# Side-chain substitutions in a minibinder against peptidyl-tRNA hydrolase

The target is peptidyl-tRNA hydrolase from Paenibacillus naphthalenovorans.

Target sequence: MKQTDQDIVQYYAVNEQLVANPGKLAVQVAHAAATMTLHYLLNDSRYYEVFQAWLNNGQKKVVLQGPEERLRQLANEGFPSIRDAGLMENPEGFLTVVVLPPMNKKVAEERIAGLKVL

Starting binder: MFKFFKPAYDFIKKLPPEQRRQGEKMLDKLEKIAKKNPEHPAFYADLAAEVVRMVANGEYFLN

Predicted starting complex, target first:
């Protein structure tokens, strides 16, 4: 029995359009990690235990990429997210990162379906 | 001890009253959480610094 069956991972869903701009991608994910973790911890005590377990087990993070529509579905489920400002080609802006709370890989399967490892 | 949080509190106390109130509220809550997991002080210190940044920029407060 492998201990990896108990992996607790914090997933980041990144808009696939950012893959072409790796510097911006890196900054957006770094910014989201701090701000969105605060959001979880300060607003919902139910996340305390899973964050403690995650910290004790290596703080594993996985970055996934997907189309904006998939990120919108995650945001509509209530997961915190970051938008980029509008551009001439897309003045309404678009979602860039959605941050999930730490969770067991099996629990995450449905939520991350259709996303690809970066 | 609160040595990693003291700089954040010191900065927050110099802010206008509403920002100070919100910042102290967030830091107090975060500190209570951090005390339950004392093996990871750097993680919580980084979050305390993020509280300062958010409050100083007026970006977000607790729900």
């Amino acid at each position: 029995m492998k201990q990896t069956d108990q992996d607790i991972v914090q997933y980041y869903a990144v808009n696939e359009q950012l893959v072409a701009n790796p510097g911006k991608l890196a900054v957006q994910v770094a910014h989201a990690a701090a701000t969105m973790t605060l959001h979880y911890l300060l607003n919902d005590s139910r996340y305390y235990e899973v964050f403690q377990a995650w910290l004790n087990n290596g703080q594993k993070k996985v970055v996934l990429q997907g189309p904006e529509e998939r990120l919108r579905q995650l945001a509509n489920e209530g997961f915190p997210s970051i938008r980029d400002a509008g551009l001439m080609e897309n003045p309404e802006g678009f979602l860039t990162v959605v941050v999930l709370p730490p969770m067991n890989k099996k629990v995450a399967e449905e939520r991350i379906a259709g996303l690809k490892v970066l | 001890m609160f040595k990693f949080f003291k700089p954040a509190y010191d900065f927050i106390k110099k802010l206008p009253p509403e920002q100070r109130r919100q910042g102290e509220k967030m830091l107090d809550k975060l500190e209570k959480i951090a005390k339950k997991n004392p093996e990871h002080p750097a993680f919580y210190a980084d979050l305390a610094a993020e509280v300062v940044r958010m409050v100083a920029n007026g970006e977000y407060f607790l729900n």

Every structure and change in binding described here is a computer prediction, and none has been measured.

## Round 1: F43L/E50D

Is the F43L/E50D variant predicted to be a weaker or stronger partner for the target than the starting design?

Result: Much weaker, it appears. In the binder's third helix, F43 lies against target W54 and L55, while E50 touches target A34 and L38 and hydrogen-bonds to T35. With both shortened, no reliable complex emerges, and either could be responsible. The starting design remains the incumbent, the best so far.

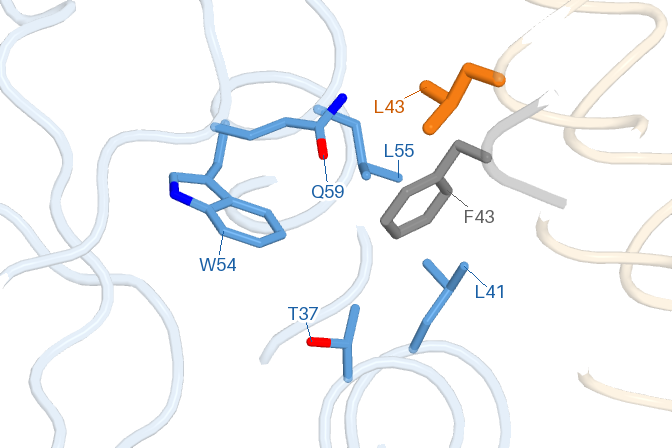
F43L beside target W54 and L55, with the old side chain gray, the new one orange and target residues blue. The close-ups each come from a single predicted structure, whose polar contacts are dashed; the text goes by what most predictions agree on, which may be fewer bonds.

## Round 2: K29M/F43L

Would you expect K29M/F43L to loosen the binder's hold on the target?

Result: Yes, the predicted hold loosens greatly. K29, in the binder's second helix, rests on target L42 and hydrogen-bonds to its backbone, a bond methionine's side chain cannot make. The variant's placement is again uncertain. Sharing F43L with the previous round makes that substitution a suspect, without proving the case.

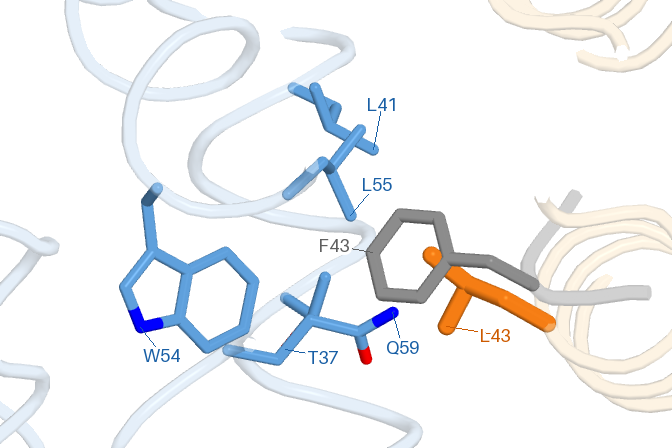
F43L near target T37, L41, W54 and L55.

## Round 3: L47P

Is complex formation predicted to be favoured or disfavoured by L47P?

Result: Strongly disfavoured. Binder L47 sits against target T37 and L38. Proline offers less hydrophobic surface and lacks the backbone NH a helix needs, so it probably disrupts both the contact and the third helix. No dependable binding position is found.

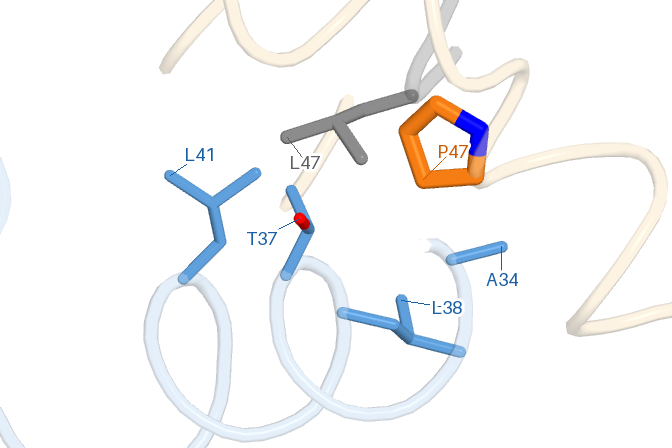
L47P beside target T37 and L38.

## Round 4: K36L/F43Y

True or false: K36L/F43Y weakens predicted binding.

Result: False; it barely shifts. Binder K36 has no consistent partner, whereas leucine reaches target Y48. Tyrosine retains phenylalanine's ring and its contacts with target W54 and L55, which may explain why it is tolerated. The incumbent stays.

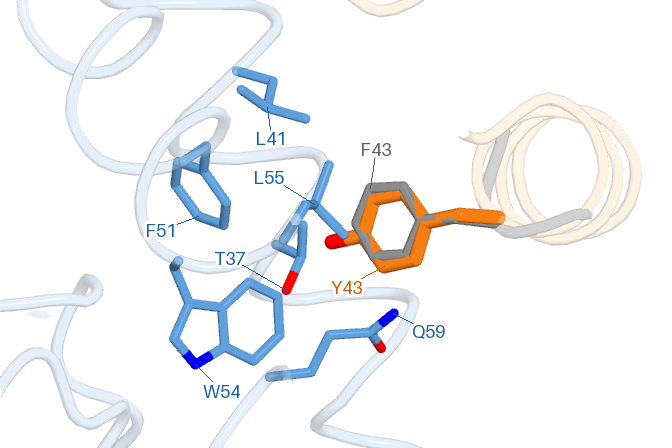
F43Y alongside target F51, W54 and L55.

## Round 5: E50A/M54H

Up, down or flat: how does E50A/M54H affect predicted binding?

Result: Flat. Alanine only grazes target A34 and L38 and gives up the hydrogen bond to T35. Histidine keeps binder M54's contact with that threonine and adds a hydrogen bond to it, while binder F61's backbone bonds to target N43. Gains may offset losses, and neither substitution is kept.

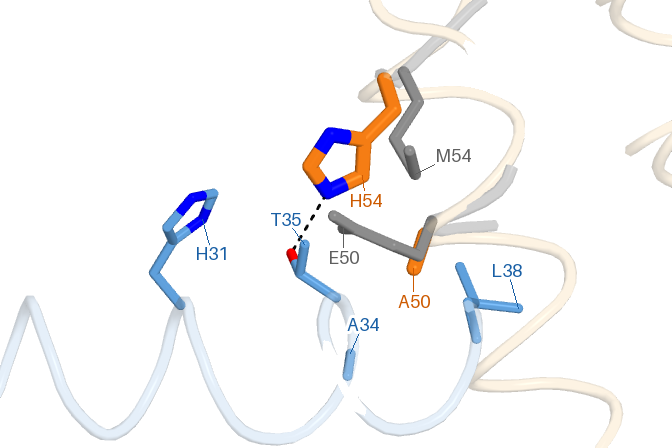
E50A/M54H facing target A34, T35 and L38.

## Round 6: N37M/F43W

Does N37M/F43W make a weaker or stronger partner in the prediction?

Result: Apparently neither. Methionine, in a binder loop, adds target Y48 to the existing Q52 contact. Tryptophan spreads beyond target W54 and L55 to T37, L41 and F51. Elsewhere, binder R53 bonds to target T35 and binder Y44 leaves target L55. The broader contact brings no clear benefit, so the incumbent stands.

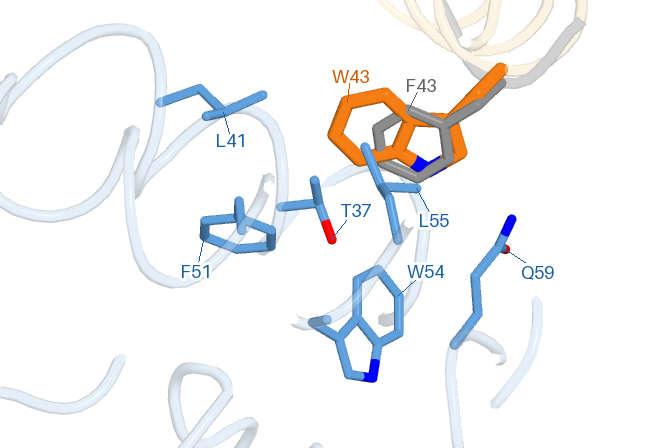
F43W among target T37, L41, F51, W54 and L55.

## Round 7: N37D/F61V

Would you expect N37D/F61V to loosen the binder's grip?

Result: No, the computed grip tightens greatly. Binder F61, in the loop near the chain's end, has no lasting target contact. The smaller valine settles against target H39 and L42, and its backbone hydrogen-bonds to N43. Aspartate keeps asparagine's contact with target Q52, while binder Y44 loses target L55. Better seating of the tail is a plausible cause, though the substitutions are not tested separately. Both enter the new incumbent.

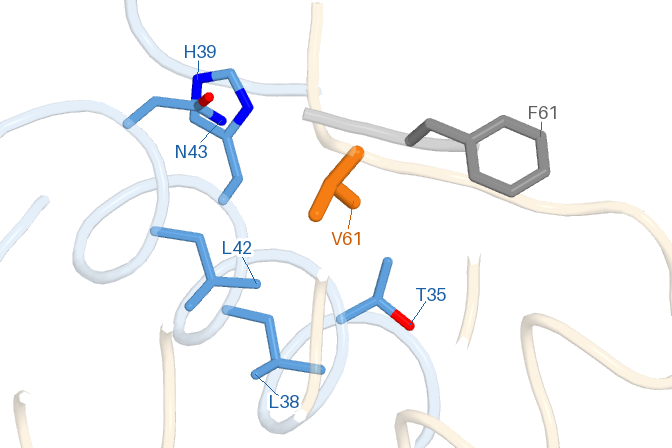
F61V beside target H39, L42 and N43.

## Round 8: F43T

Does the prediction favour or disfavour complex formation with F43T?

Result: It disfavours it heavily. The incumbent's F43 spans target T37, W54 and L55, but small, polar threonine reaches only L55. This lone substitution suggests that the ring's coverage of a largely hydrophobic patch matters. Phenylalanine stays.

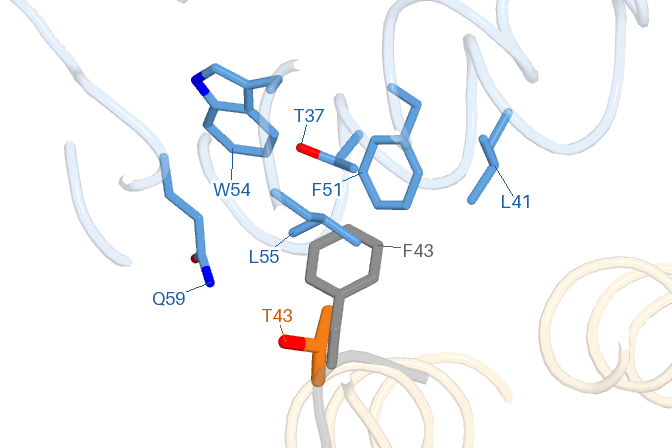
F43T near target T37, W54 and L55.

## Round 9: L30M/E50R

True or false: L30M/E50R is expected to weaken binding.

Result: True, and by a wide margin. Binder L30, in the second helix, touches target L38 and L42; methionine retains only L42. Arginine reverses the charge at binder position 50 and still meets target A34 and L38, but without the hydrogen bond to T35. Either change could contribute, and both are dropped.

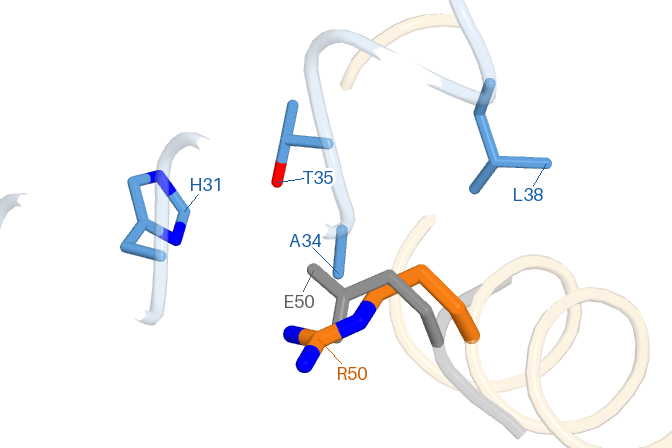
E50R opposite target A34, T35 and L38.

## Round 10: L47K/R53Y

Does predicted binding go up, go down or stay flat with L47K/R53Y?

Result: Down, steeply. Lysine keeps target L38 but loses T37, and tyrosine loses binder R53's faint contact with target H31 and T35. Binder L30 and E50 also leave target L38, and E50's hydrogen bond disappears. A charge at hydrophobic position 47 may unsettle its neighbours, although R53Y cannot be excluded.

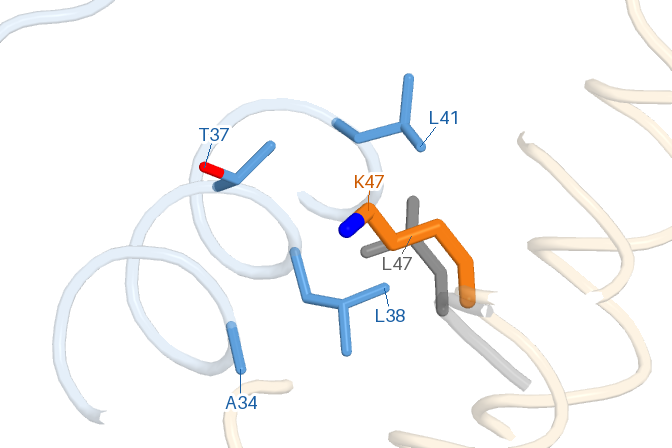
L47K next to target T37 and L38.

## Round 11: E50L

Is the E50L variant modelled as a weaker or stronger partner?

Result: Weaker, it appears. Leucine touches target A34, T35 and L38 but cannot make glutamate's hydrogen bond, and binder L47 slips off target T37. A bulky hydrophobic group here may disturb the neighbouring fit. The incumbent is unchanged.

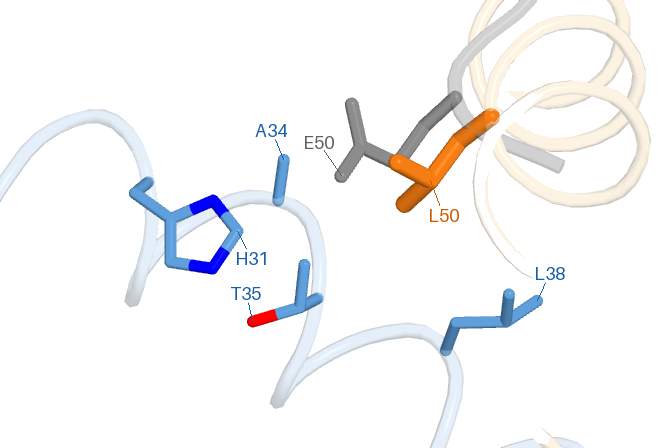
E50L against target A34, T35 and L38.

## Round 12: I33V

Would you expect I33V to loosen the hold on the target?

Result: No, it is predicted to tighten it. Binder I33, in the second helix, contacts target L41 and Y48; valine, one carbon smaller, keeps only Y48. Binder K36 now reaches that tyrosine too, while binder E50 loses its bond to target T35. The helix may sit more comfortably, but the contacts do not clearly explain the gain. I33V joins the incumbent.

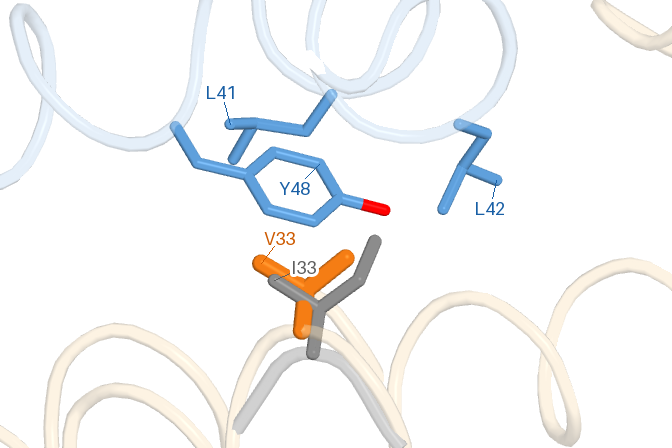
I33V near target L41 and Y48.

## Round 13: V61M

Is the modelled complex favoured or disfavoured by V61M?

Result: Sharply disfavoured. Binder V61 now touches target L38 and H39, with its backbone bonded to N43. Methionine keeps all this and adds target T35 and L42, and binder E50 regains its hydrogen bond. These extra contacts leave the decline unexplained; perhaps the tail fits best with a compact residue. Valine stays.

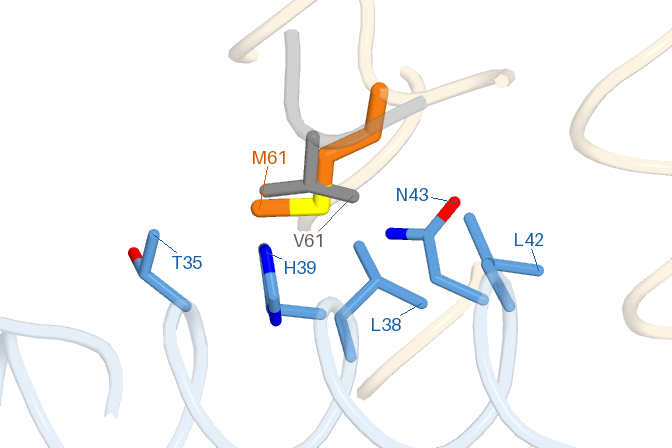
V61M among target T35, L38, H39, L42 and N43.

## Round 14: K29H/L47N

True or false: K29H/L47N lowers predicted affinity.

Result: True, it falls a long way. Histidine replaces the flexible lysine lying on target L42, and polar asparagine replaces the leucine on target T37 and L38. The variant cannot be placed with confidence. Both changes plausibly spoil hydrophobic contact, but their shares are unknown.

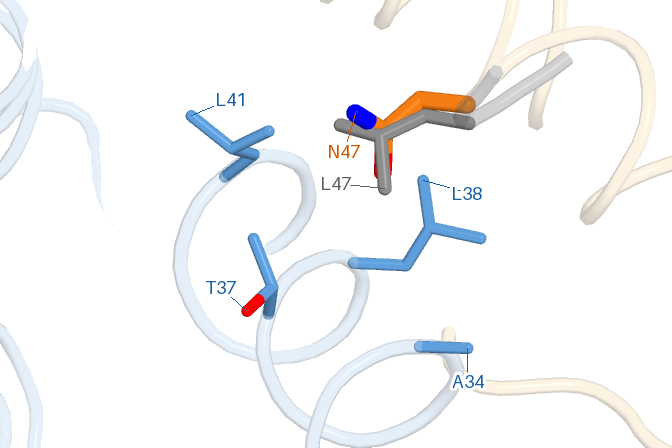
L47N close to target T37 and L38.

## Round 15: F43V

Up, down or flat: what does F43V do to computed binding?

Result: Far down. Like threonine, valine keeps target L55 and loses W54, and a new contact between binder Y44 and target F51 does not compensate. Since valine is nonpolar, hydrophobicity alone seems insufficient: the position apparently needs the reach of a large ring.

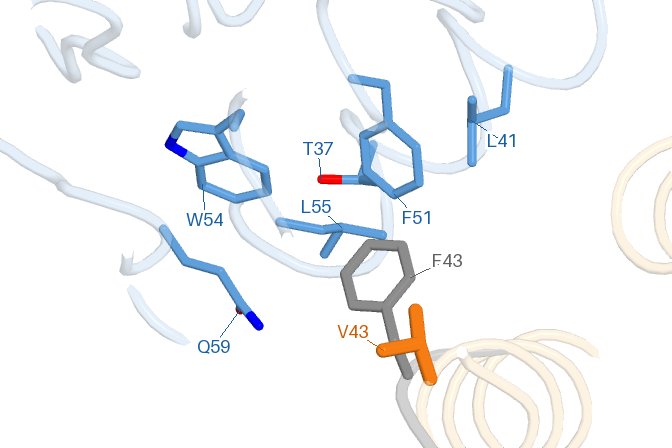
F43V facing target F51, W54 and L55.

## Round 16: K36F/E50D

Is the K36F/E50D variant expected to be a weaker or stronger partner?

Result: Stronger, it appears. Binder K36 touches target Y48 and makes a backbone hydrogen bond with Q52; phenylalanine instead lies across Y48, E49 and Q52. Aspartate withdraws from target T35 and L38, keeping A34. Meanwhile, binder D37 bonds to target Q52 and binder M54 reaches target L38. The ring's broad face may help, but credit belongs to the pair, which enters the incumbent. That E50D is accommodated here casts further suspicion on F43L in round 1.

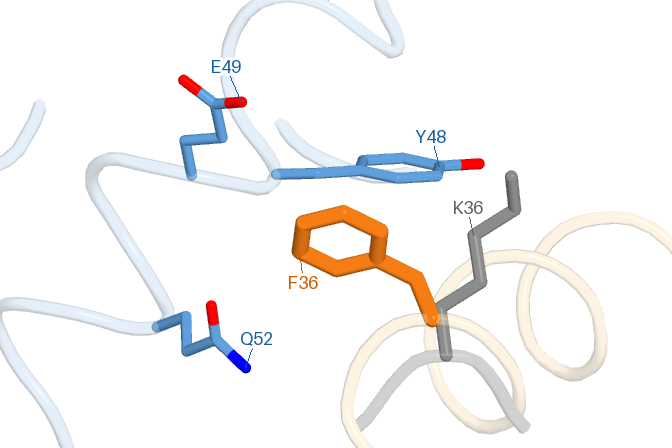
K36F alongside target Y48, E49 and Q52.

## Round 17: M26I/E59R

Would you expect M26I/E59R to loosen the binder's hold?

Result: Yes, severely, according to the prediction. Branched isoleucine only brushes target L42, on which binder M26 rests from the second helix. Arginine loses loop residue E59's slight contact with target H31 and T35. Binder V33 gains target L41, but binder K29 leaves target L42 and binder V61 leaves target L38 and H39. The disturbance seems to spread, and neither substitution is retained.

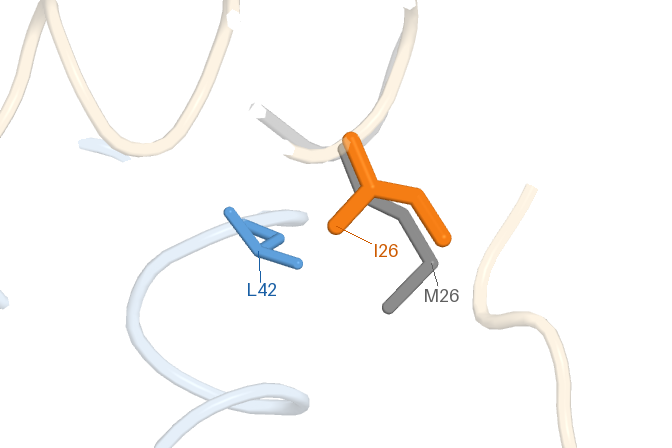
M26I beside target L42.

## Round 18: K29L

Is complex formation computed to be favoured or disfavoured by K29L?

Result: Greatly disfavoured. Leucine might seem a natural partner for target L42, yet no trustworthy arrangement emerges. Lysine's long chain may cover that residue while its charged tip stays in water or finds the target backbone, as it does in the starting design. Neither methionine nor histidine offers quite that combination either. K29 stays.

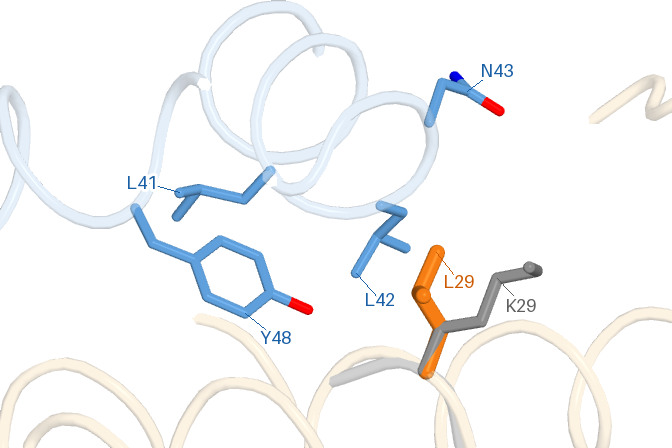
K29L near target L41, L42 and N43, with the variant laid onto the earlier design's pose.

## Round 19: F43H/N63D

True or false: F43H/N63D makes the design a weaker binder in the prediction.

Result: True, much weaker. Histidine offers target W54 and L55 a smaller, more polar ring. Aspartate adds charge at the binder's last residue, where asparagine touches target N43 and makes a backbone hydrogen bond with it. With no credible complex to inspect, the two effects cannot be separated. The incumbent holds.

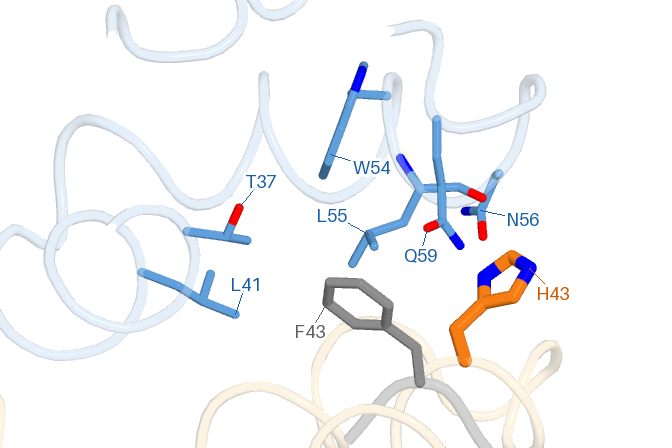
F43H near target W54, L55 and N56.

## What the predictions favour

The best design comes from round 16 and carries I33V/K36F/N37D/E50D/F61V. It is predicted to bind far better than the start, with a confidently modelled interface.

Final binder: MFKFFKPAYDFIKKLPPEQRRQGEKMLDKLEKVAKFDPEHPAFYADLAADVVRMVANGEYVLN

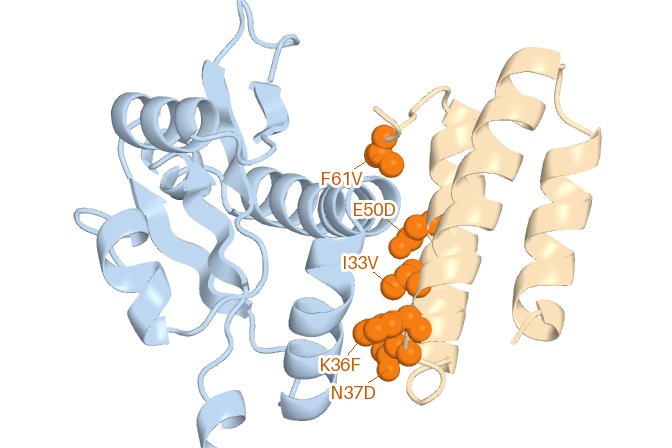
The whole final complex, with the target pale blue, the binder pale orange and side chains that differ from the start as orange spheres.

The predictions favour a large aromatic residue at binder position 43, against target W54 and L55. Phenylalanine serves, tyrosine and tryptophan are tolerated in paired substitutions, and small replacements fare badly. Leucine suits binder position 47, over target T37 and L38. Target L42 is covered by binder M26, K29, L30 and L62, and every variant that replaces the lysine loses ground.

Around target Y48 and Q52, the favoured binder combination is compact V33, aromatic F36 and hydrogen-bonding D37, with H40 bonding to target N56 nearby. In the tail, valine is preferred to methionine at binder position 61, where the backbone joins that of N63 in bonding to target N43. Binder position 50 accepts glutamate or aspartate, and its hydrogen bond to target T35 appears dispensable.

The predictions argue against proline or polar residues at binder position 47, against leucine at 50, and against adding bulk merely to touch more of the target.